Researcher: The target is a glyoxalase/fosfomycin resistance/dioxygenase domain-containing protein from Marinomonas.

Its sequence is: MSQHTVFVENLADATSYYQSVFGLQPKVGSESSEPTPSLSLSASGANKQGVSLLLVEDALAAMEATKVSHSMSAIEWHSAQFWEDYHAFSGFGVVFESLPNEQAQHKQVTFMDAYGVHWQLIATE

The starting 65-residue minibinder is: MEYIRALGFYEKDGEDIYEVELFREDGSVEIVELTDEEMRKRFPIAHKNLKRLRRRGYRRVFRRR

This is the structural model for those sequences.
């Protein structure tokens, strides 16, 4: 299982963001306060994205991560409702890196979220 | 109904400017630059999230050519 670490300034705000925008939920028992507050989020239920994030509350690390954000690989987000999800992400203010690629067998587009994490939205067809 | 696709943001004359694609009801698409106040008033959820990126020092613009 691959887990992506995200450094954030405020753990509660970040948790709320990923819950509302991506539907991720806290993993039971993953909350820690040492060395700094952290919490794992993952897809749940019928949402079989295989996505796992470790949110770590560390404002200095969050600022340092900004310096390398553009070189990080994108996390795949599979969607049965590509355009609906595309517009929802747009309304949340993600930064799209390109126009959607509609020439591929499965529509896809990459974007950066509010915490500098890169995602690839991919239609499942 | 109008909706947007955020392309990025940058600083101009000490003010943060949001670059967005505005999708209009007639199907036209326009790239517009919104001030912080305009963005906050018209698209408050997107404004809050983009402001977090700005506070982290992201000043990149992901532009279509």
């Amino acid at each position: 299982m691959s887990q992506h670490t995200v450094f954030v300034e405020n753990l509660a705000d970040a948790t709320s963001y990923y819950q509302s925008v991506f539907g991720l939920q806290p993993k039971v028992g993953s909350e820690s306060s040492e060395p700094t507050p952290s919490l794992s989020l993952s897809a749940s239920g019928a949402n079989k994205q295989g996505v796992s994030l470790l949110l770590v509350e560390d404002a200095l690390a969050a600022m340092e991560a900004t310096k390398v954000s553009h070189s990080m690989s994108a996390i795949e987000w599979h969607s049965a409702q590509f355009w609906e999800d595309y517009h929802a992400f747009s309304g949340f203010g993600v930064v799209f890196e390109s126009l959607p690629n509609e020439q591929a067998q499965h529509k896809q587009v990459t974007f950066m979220d509010a915490y500098g994490v890169h995602w690839q939205l991919i239609a499942t067809e | 109904m109008e909706y947007i696709r955020a392309l990025g943001f940058y600083e101009k004359d000490g003010e943060d400017i949001y670059e967005v694609e505005l999708f209009r009801e007639d199907g036209s698409v326009e790239i517009v630059e919104l001030t912080d106040e305009e963005m906050r008033k018209r698209f408050p959820i997107a404004h809050k999230n983009l402001k977090r990126l700005r506070r982290r020092g992201y000043r990149r613009v992901f532009r279509r050519r």

Modeller: All structures and outcomes here are computed predictions, with no experiments to confirm them.

Researcher: Is L7F, in the binder's first strand, likely to harm binding?

Modeller: No, it is predicted to be beneficial. The starting design has no reliable placement on the target, whereas this candidate settles with its F7 grazing target V95 and F96. The aromatic ring may suit that hydrophobic patch, though the contact is light. This becomes the reference, the best design so far.

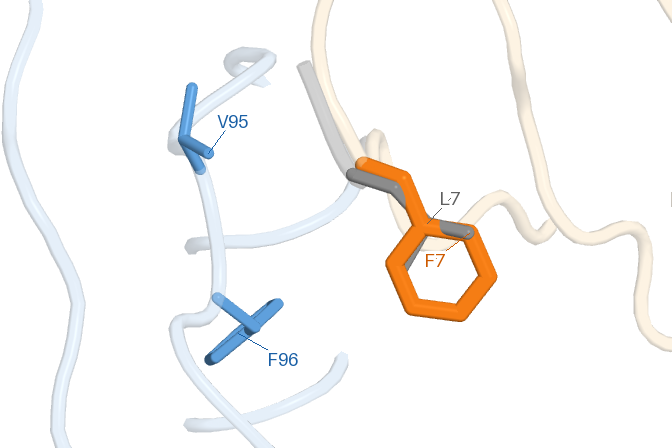
L7F beside target V95 and F96, with the old side chain gray, the new one orange and target residues blue. Only one of the repeated predictions is pictured each time, with dashes for its possible hydrogen bonds; some don't hold up in repeat predictions, and the text doesn't count them.

Researcher: For G8F, next along that strand, which way does binding move?

Modeller: Neither way, in the predictions. Binder G8 brushes target V95, while phenylalanine finds no lasting contact, so the added ring seems to go unused. Binder R56 picks up target A62 without evident benefit. The reference stands.

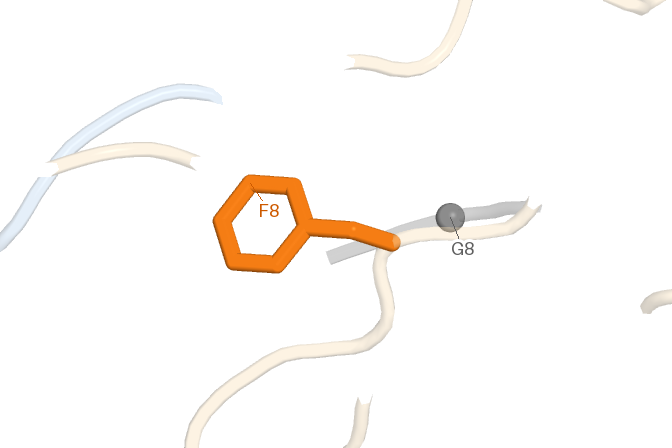
G8F, with no target residue near enough to draw.

Researcher: Would L50A, in the second helix, make the binder better?

Modeller: Probably not; it looks worse. Binder L50 rests against target G93, and with alanine the complex becomes uncertain. Glycine has no side chain, so leucine may supply the reach needed to cover its backbone. L50 stays.

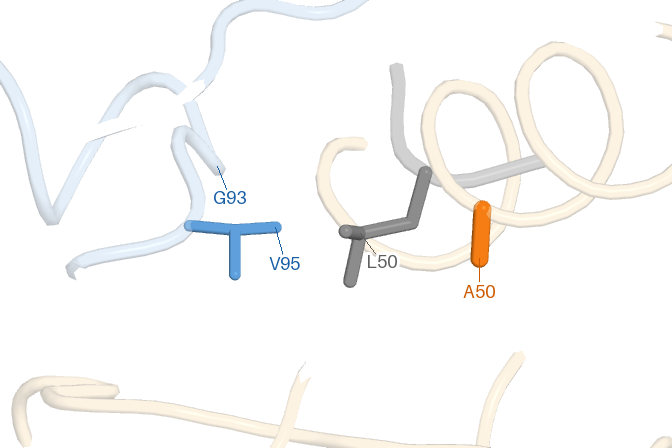
L50A with target G93 and V95.

Researcher: Should R56V, in the same helix, be avoided?

Modeller: Not necessarily; it is modelled as neutral. Binder R56 forms a salt bridge with target E9 and hydrogen bonds to the backbone of target F7 and Y115. Valine only leans on target T66. However, binder R52 and R55 now pair with E9, which may compensate. The reference keeps R56.

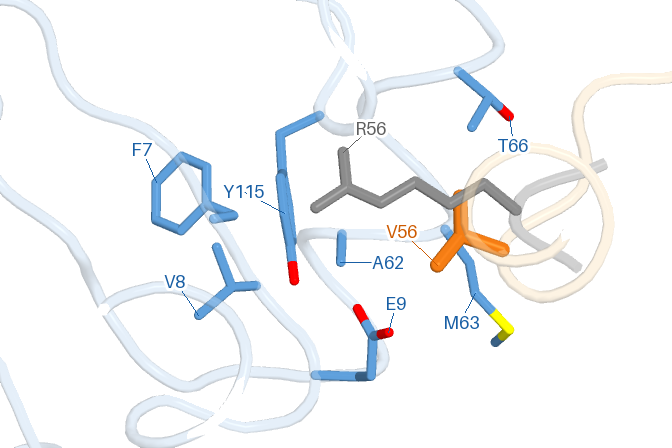
R56V among target residues including F7, E9, T66 and Y115.

Researcher: Does combining R5A and A6V in the first strand with N49Y in the second helix gain or lose affinity against the reference?

Modeller: It gains predicted affinity. Binder A5 still lies against target Y86 and F96, though the hydrogen bonds to Y86 and S90 go. Binder V6 turns faint contacts into a backbone hydrogen bond with target F96, perhaps because valine favors an extended strand. Binder Y49 keeps target Y17 and A114, and trades asparagine's hydrogen bond to the F92 backbone for packing against that residue. Binder R52 also gains bonds to target E9 and A114. No single swap can take the credit, and all three enter the reference.

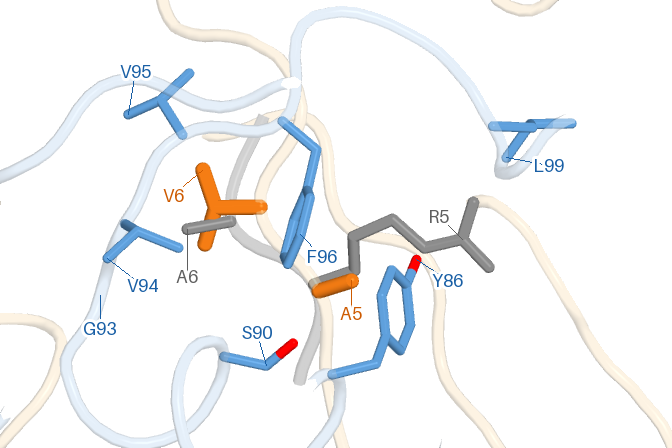
R5A and A6V with target residues including Y86, S90, V95 and F96.

Researcher: Would the loop swap V61K hurt how this binder sticks to the target?

Modeller: Yes, it's predicted to hurt. Neither valine nor lysine holds a contact with the target, and binder R56 even gains packing against target E9. The contacts don't explain the loss. V61 stays.

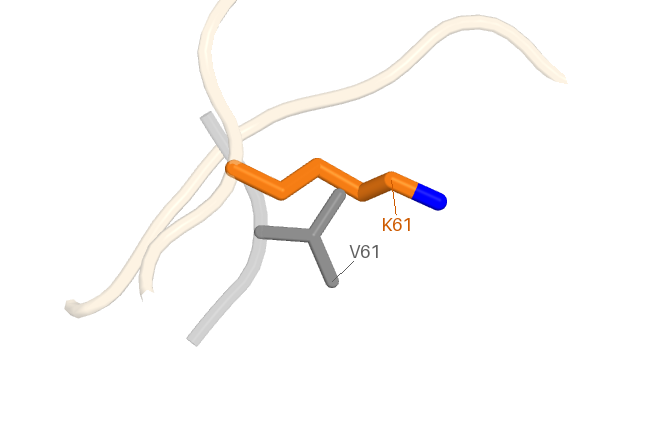
V61K, with no target residue within drawing range.

Researcher: Are G8L, F23T and Y49I together likely to harm binding?

Modeller: Yes, they are predicted to be very harmful. In the reference, binder G8 skims target V95, F23 in the second strand meets target Y86 and H87, and binder Y49 covers target Y17, F92 and A114. The candidate has no dependable pose. Removing two aromatic rings is a plausible cause, but the swaps can't be separated. None is kept.

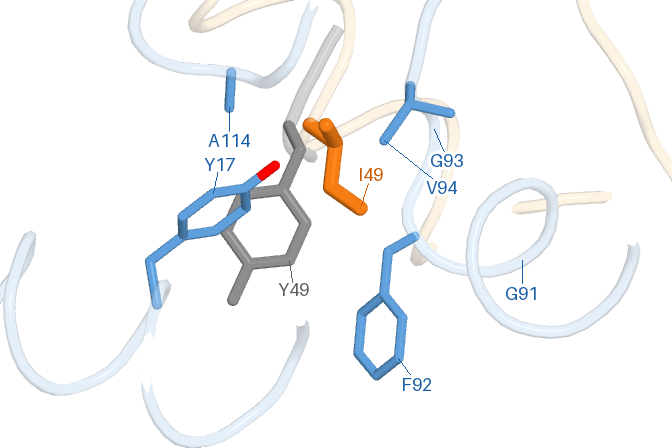
Y49I laid onto the earlier design's pose, with target residues including Y17, F92 and A114.

Researcher: For F23R and R56G with the loop swap F62L, what is the direction of any change?

Modeller: Downward: computed binding deteriorates. Binder position 23 lets go of target Y86 and H87, and position 62 of target V95 and E97. Glycine at 56 gives up the salt bridge to target E9 and arginine's hydrogen bonds, while binder Y58 loses its packing against target T66 and G116. New contacts from binder R60 to target V95 and F96 apparently can't cover these combined losses. The reference is unchanged.

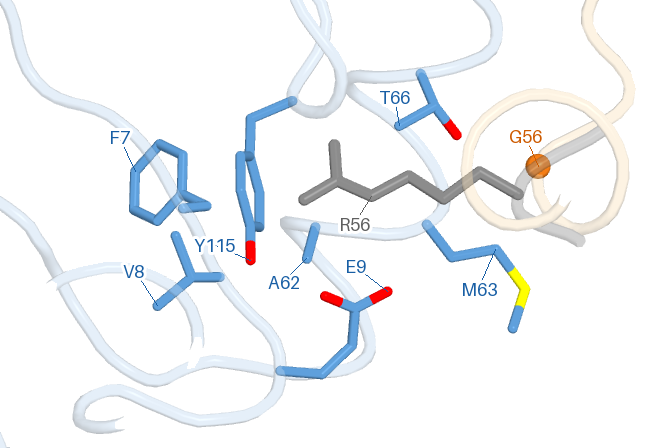
R56G with target residues including E9, M63, T66 and Y115.

Researcher: Would L53I, in the second helix, improve the binder?

Modeller: Probably not; the prediction is worse. Binder L53 sits against target M112 and A114. Isoleucine keeps both and adds D113, so lost contact isn't the explanation. Its branching next to the backbone may suit the helix or this site less well. L53 stays.

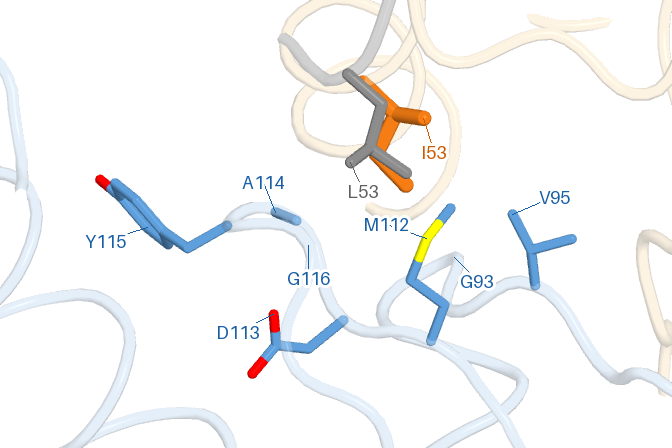
L53I with target residues including M112, D113 and A114.

Researcher: Should the combination A5V, V6S and R56Q be avoided?

Modeller: Yes, predicted binding drops sharply. The reference uses A5 against target Y86 and F96, its V6 for the backbone bond to F96, and its R56 for the salt bridge to target E9. The candidate can't be placed with confidence. Disturbing strand and helix at once may be too much, though no swap is isolated. All are discarded.

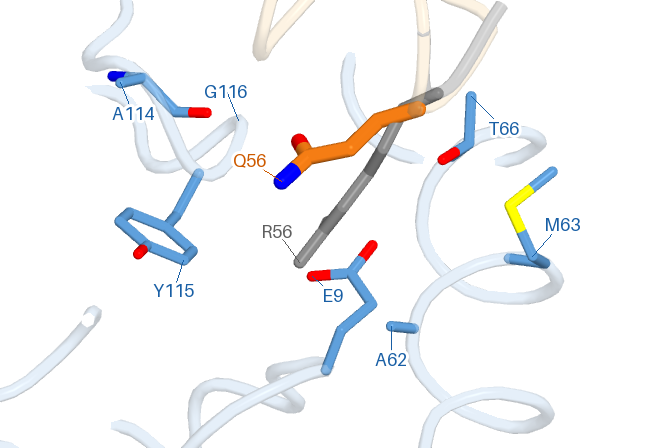
R56Q laid onto the earlier design's pose, with target residues including E9, A62 and Y115.

Researcher: Does I4A, in the first strand, gain or lose affinity?

Modeller: It is expected to gain affinity. Binder I4 makes a backbone hydrogen bond to target S90, which alanine only brushes. Elsewhere, binder E21 gains packing against target L99, and binder R56 against target E9. Less bulk may let the binder settle differently, since the local contact alone doesn't explain a gain. A4 joins the reference.

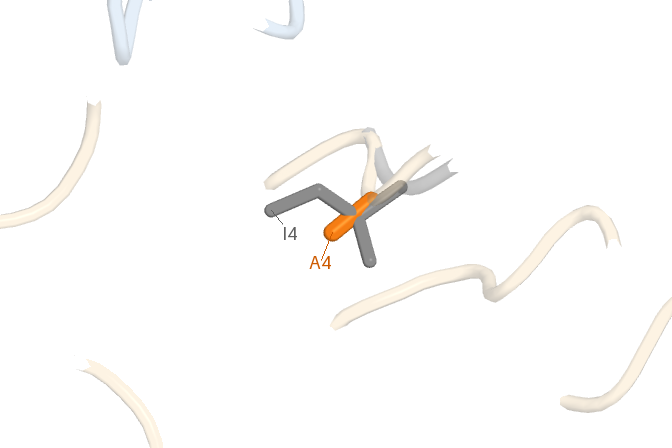
I4A, with no target residue close enough to show.

Researcher: Would L53E hurt how the binder sticks?

Modeller: Yes, it's predicted to hurt badly. Leucine's packing against target M112 and A114 fades to glancing contact, and binder R56 loses target E9 and A62. A charged carboxylate is probably costly against this nonpolar patch. The reference keeps leucine.

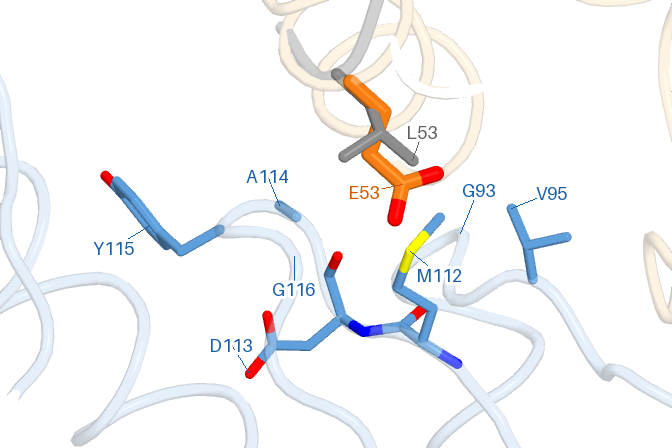
L53E with target residues including V95, M112 and A114.

Researcher: Is D16I, in the second strand, likely to be harmful?

Modeller: No, it is predicted to be neutral. Neither side chain engages the target, which may be why exchanging charge for a hydrophobic group matters so little. Binder R56 loses packing against target E9 at no apparent cost. D16 stays.

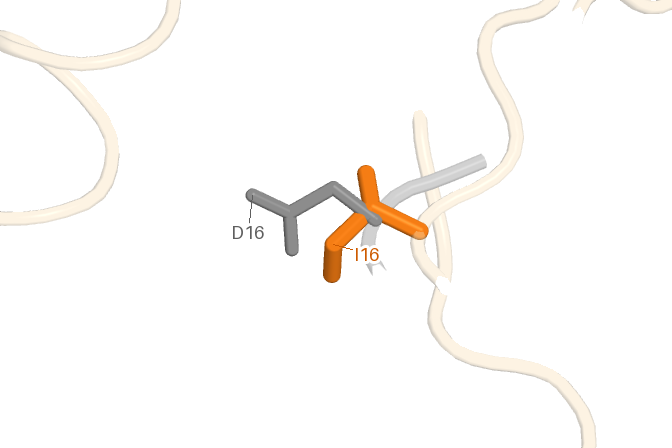
D16I, with no target residue near enough to appear.

Researcher: For E21W, also in that strand, which way does binding go?

Modeller: Downward: modelled binding weakens. Both side chains touch target L99, and binder F7 gains target S98. But binder A5 loses target Y86, binder F23 loses target H87, and binder A46 loses its backbone hydrogen bond with target G91. The large ring may nudge the interface out of position. E21 stays.

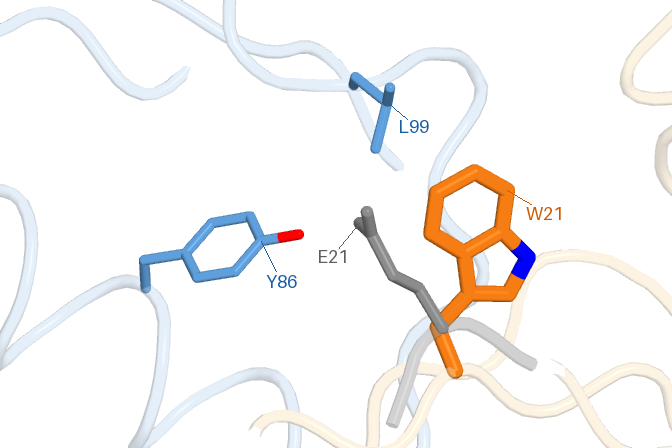
E21W with target Y86 and L99.

Researcher: Would V6F make the binder better?

Modeller: Probably not; it comes out worse. Phenylalanine keeps the backbone bond to target F96 and adds packing against S90 and G93, while binder A4 gains a hydrogen bond to S90. Yet the bond between binder A46 and target G91 goes, suggesting that the bulk props the helix away. The reference retains V6.

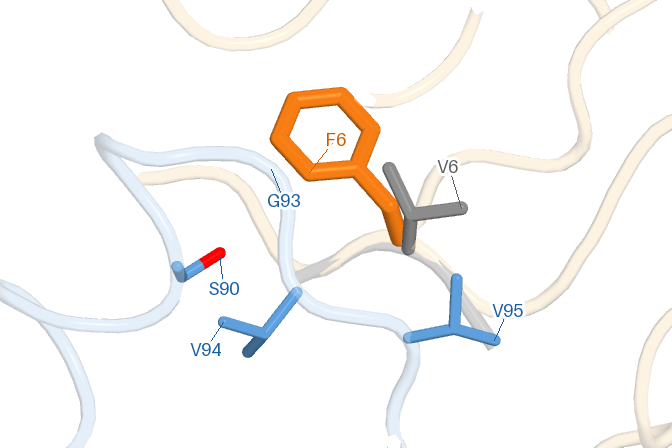
V6F with target S90, G93, V94 and V95.

Researcher: Should the loop swap R60S be avoided?

Modeller: No, it boosts predicted binding. Binder R60 has no stable target partner, while serine lightly touches target V95, and binder F62 now reaches target L99. The shorter side chain may help indirectly, by letting the loop lie closer. This candidate becomes the reference.

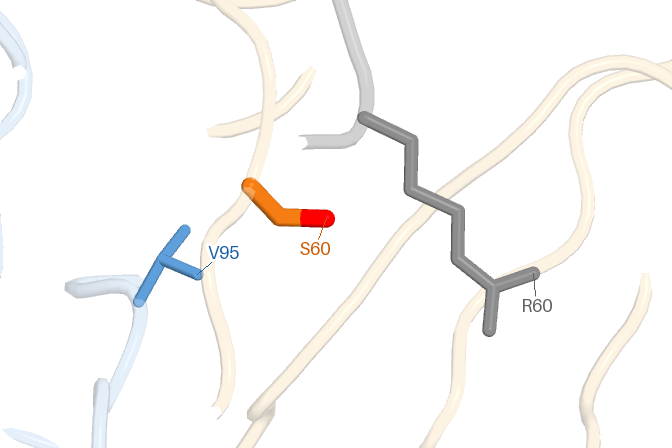
R60S with target V95.

Researcher: Does Y10F, in the first strand, gain or lose affinity?

Modeller: Neither; computed affinity is conserved. Neither ring has a persistent target contact, so the hydroxyl appears dispensable. Binder F23 loses target W83 without an evident penalty. The reference keeps Y10.

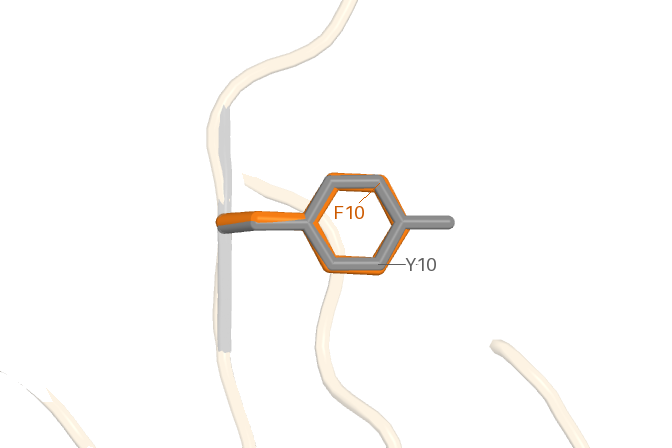
Y10F, with no target residue close enough to draw.

Researcher: Would K51Q, in the second helix, hurt the binder's hold on the target?

Modeller: Yes, it's expected to hurt. Neither residue contacts the target steadily, but binder F7 and E21 lose target L99, and binder F23 loses target W83. The effect seems indirect, and the contacts don't show how it arises. K51 stays.

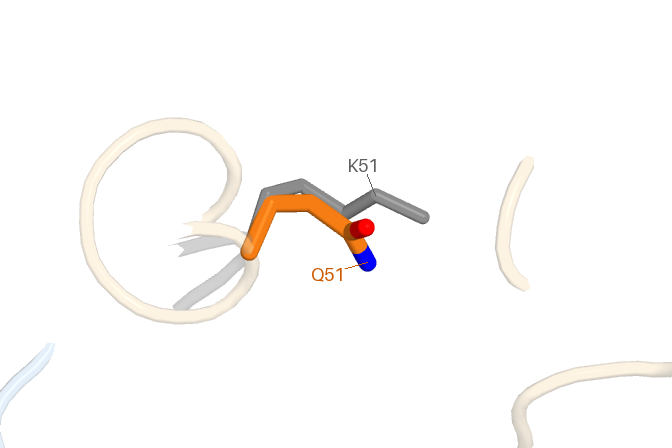
K51Q, with no target residue in drawing range.

Researcher: Is V6P likely to harm binding?

Modeller: Yes, it is predicted to be harmful. The backbone bond with target F96 survives, presumably through the carbonyl, since proline has no amide hydrogen. Proline also meets target G93. However, binder F7 loses target F96 and L99, and binder E21 loses L99 too. The rigid ring may distort the strand, and the swap is dropped.

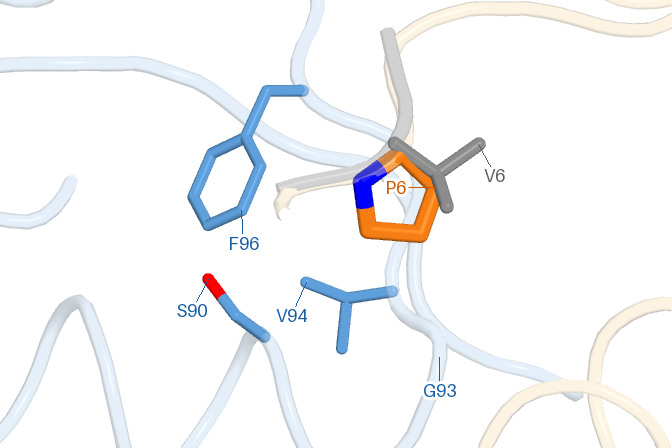
V6P with target S90, G93, V94 and F96.

Researcher: Which design is best overall?

Modeller: The one carrying I4A, R5A, A6V, L7F, N49Y and R60S. It is predicted to be far better than the start, with a confidently modelled interface.

Its sequence is: MEYAAVFGFYEKDGEDIYEVELFREDGSVEIVELTDEEMRKRFPIAHKYLKRLRRRGYRSVFRRR

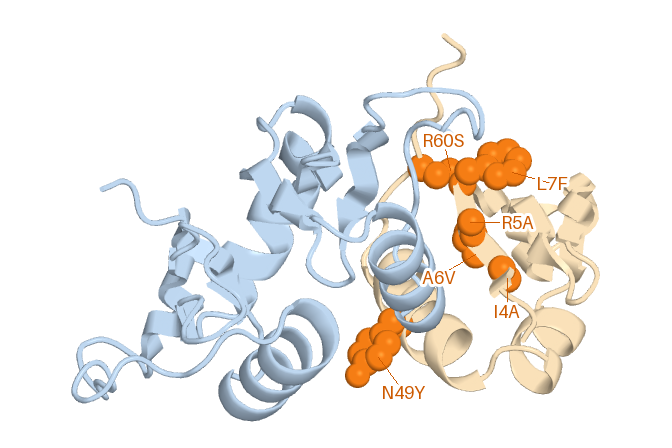
The whole final complex, with the target pale blue, the binder pale orange and side chains that differ from the start as orange spheres.

Researcher: What does this target want from a binder?

Modeller: The predictions favor a first strand that fits closely along target V95 and F96. That means small alanines at binder positions 4 and 5, valine at 6 with its backbone bonded to F96, and phenylalanine at 7 against target F96 and L99. Other binder aromatics extend the contact: Y3 on target H87, F9 on target V95, and F23 on target W83, Y86 and H87.

In the binder's second helix, they favor tyrosine at 49 against target Y17, F92 and A114, leucine at 50 over target G93, and leucine at 53 against target M112 through A114. Support for A5, Y49 and F23 rests on their contacts and on combined swaps. Binder R52 and R56 offer positive charge to target E9, though R56 looks replaceable when neighboring arginines take over. In the following loop, a small serine at 60 is favored between binder Y58 and F62, whose rings both lie against the target.

The predictions disfavor glutamate or isoleucine at binder position 53, alanine at 50, phenylalanine or proline at 6, and tryptophan at 21. Added local contact can come at a cost elsewhere, such as the backbone bond from binder A46 to target G91. They also favor keeping binder K51 and V61, even though neither has a steady partner on the target.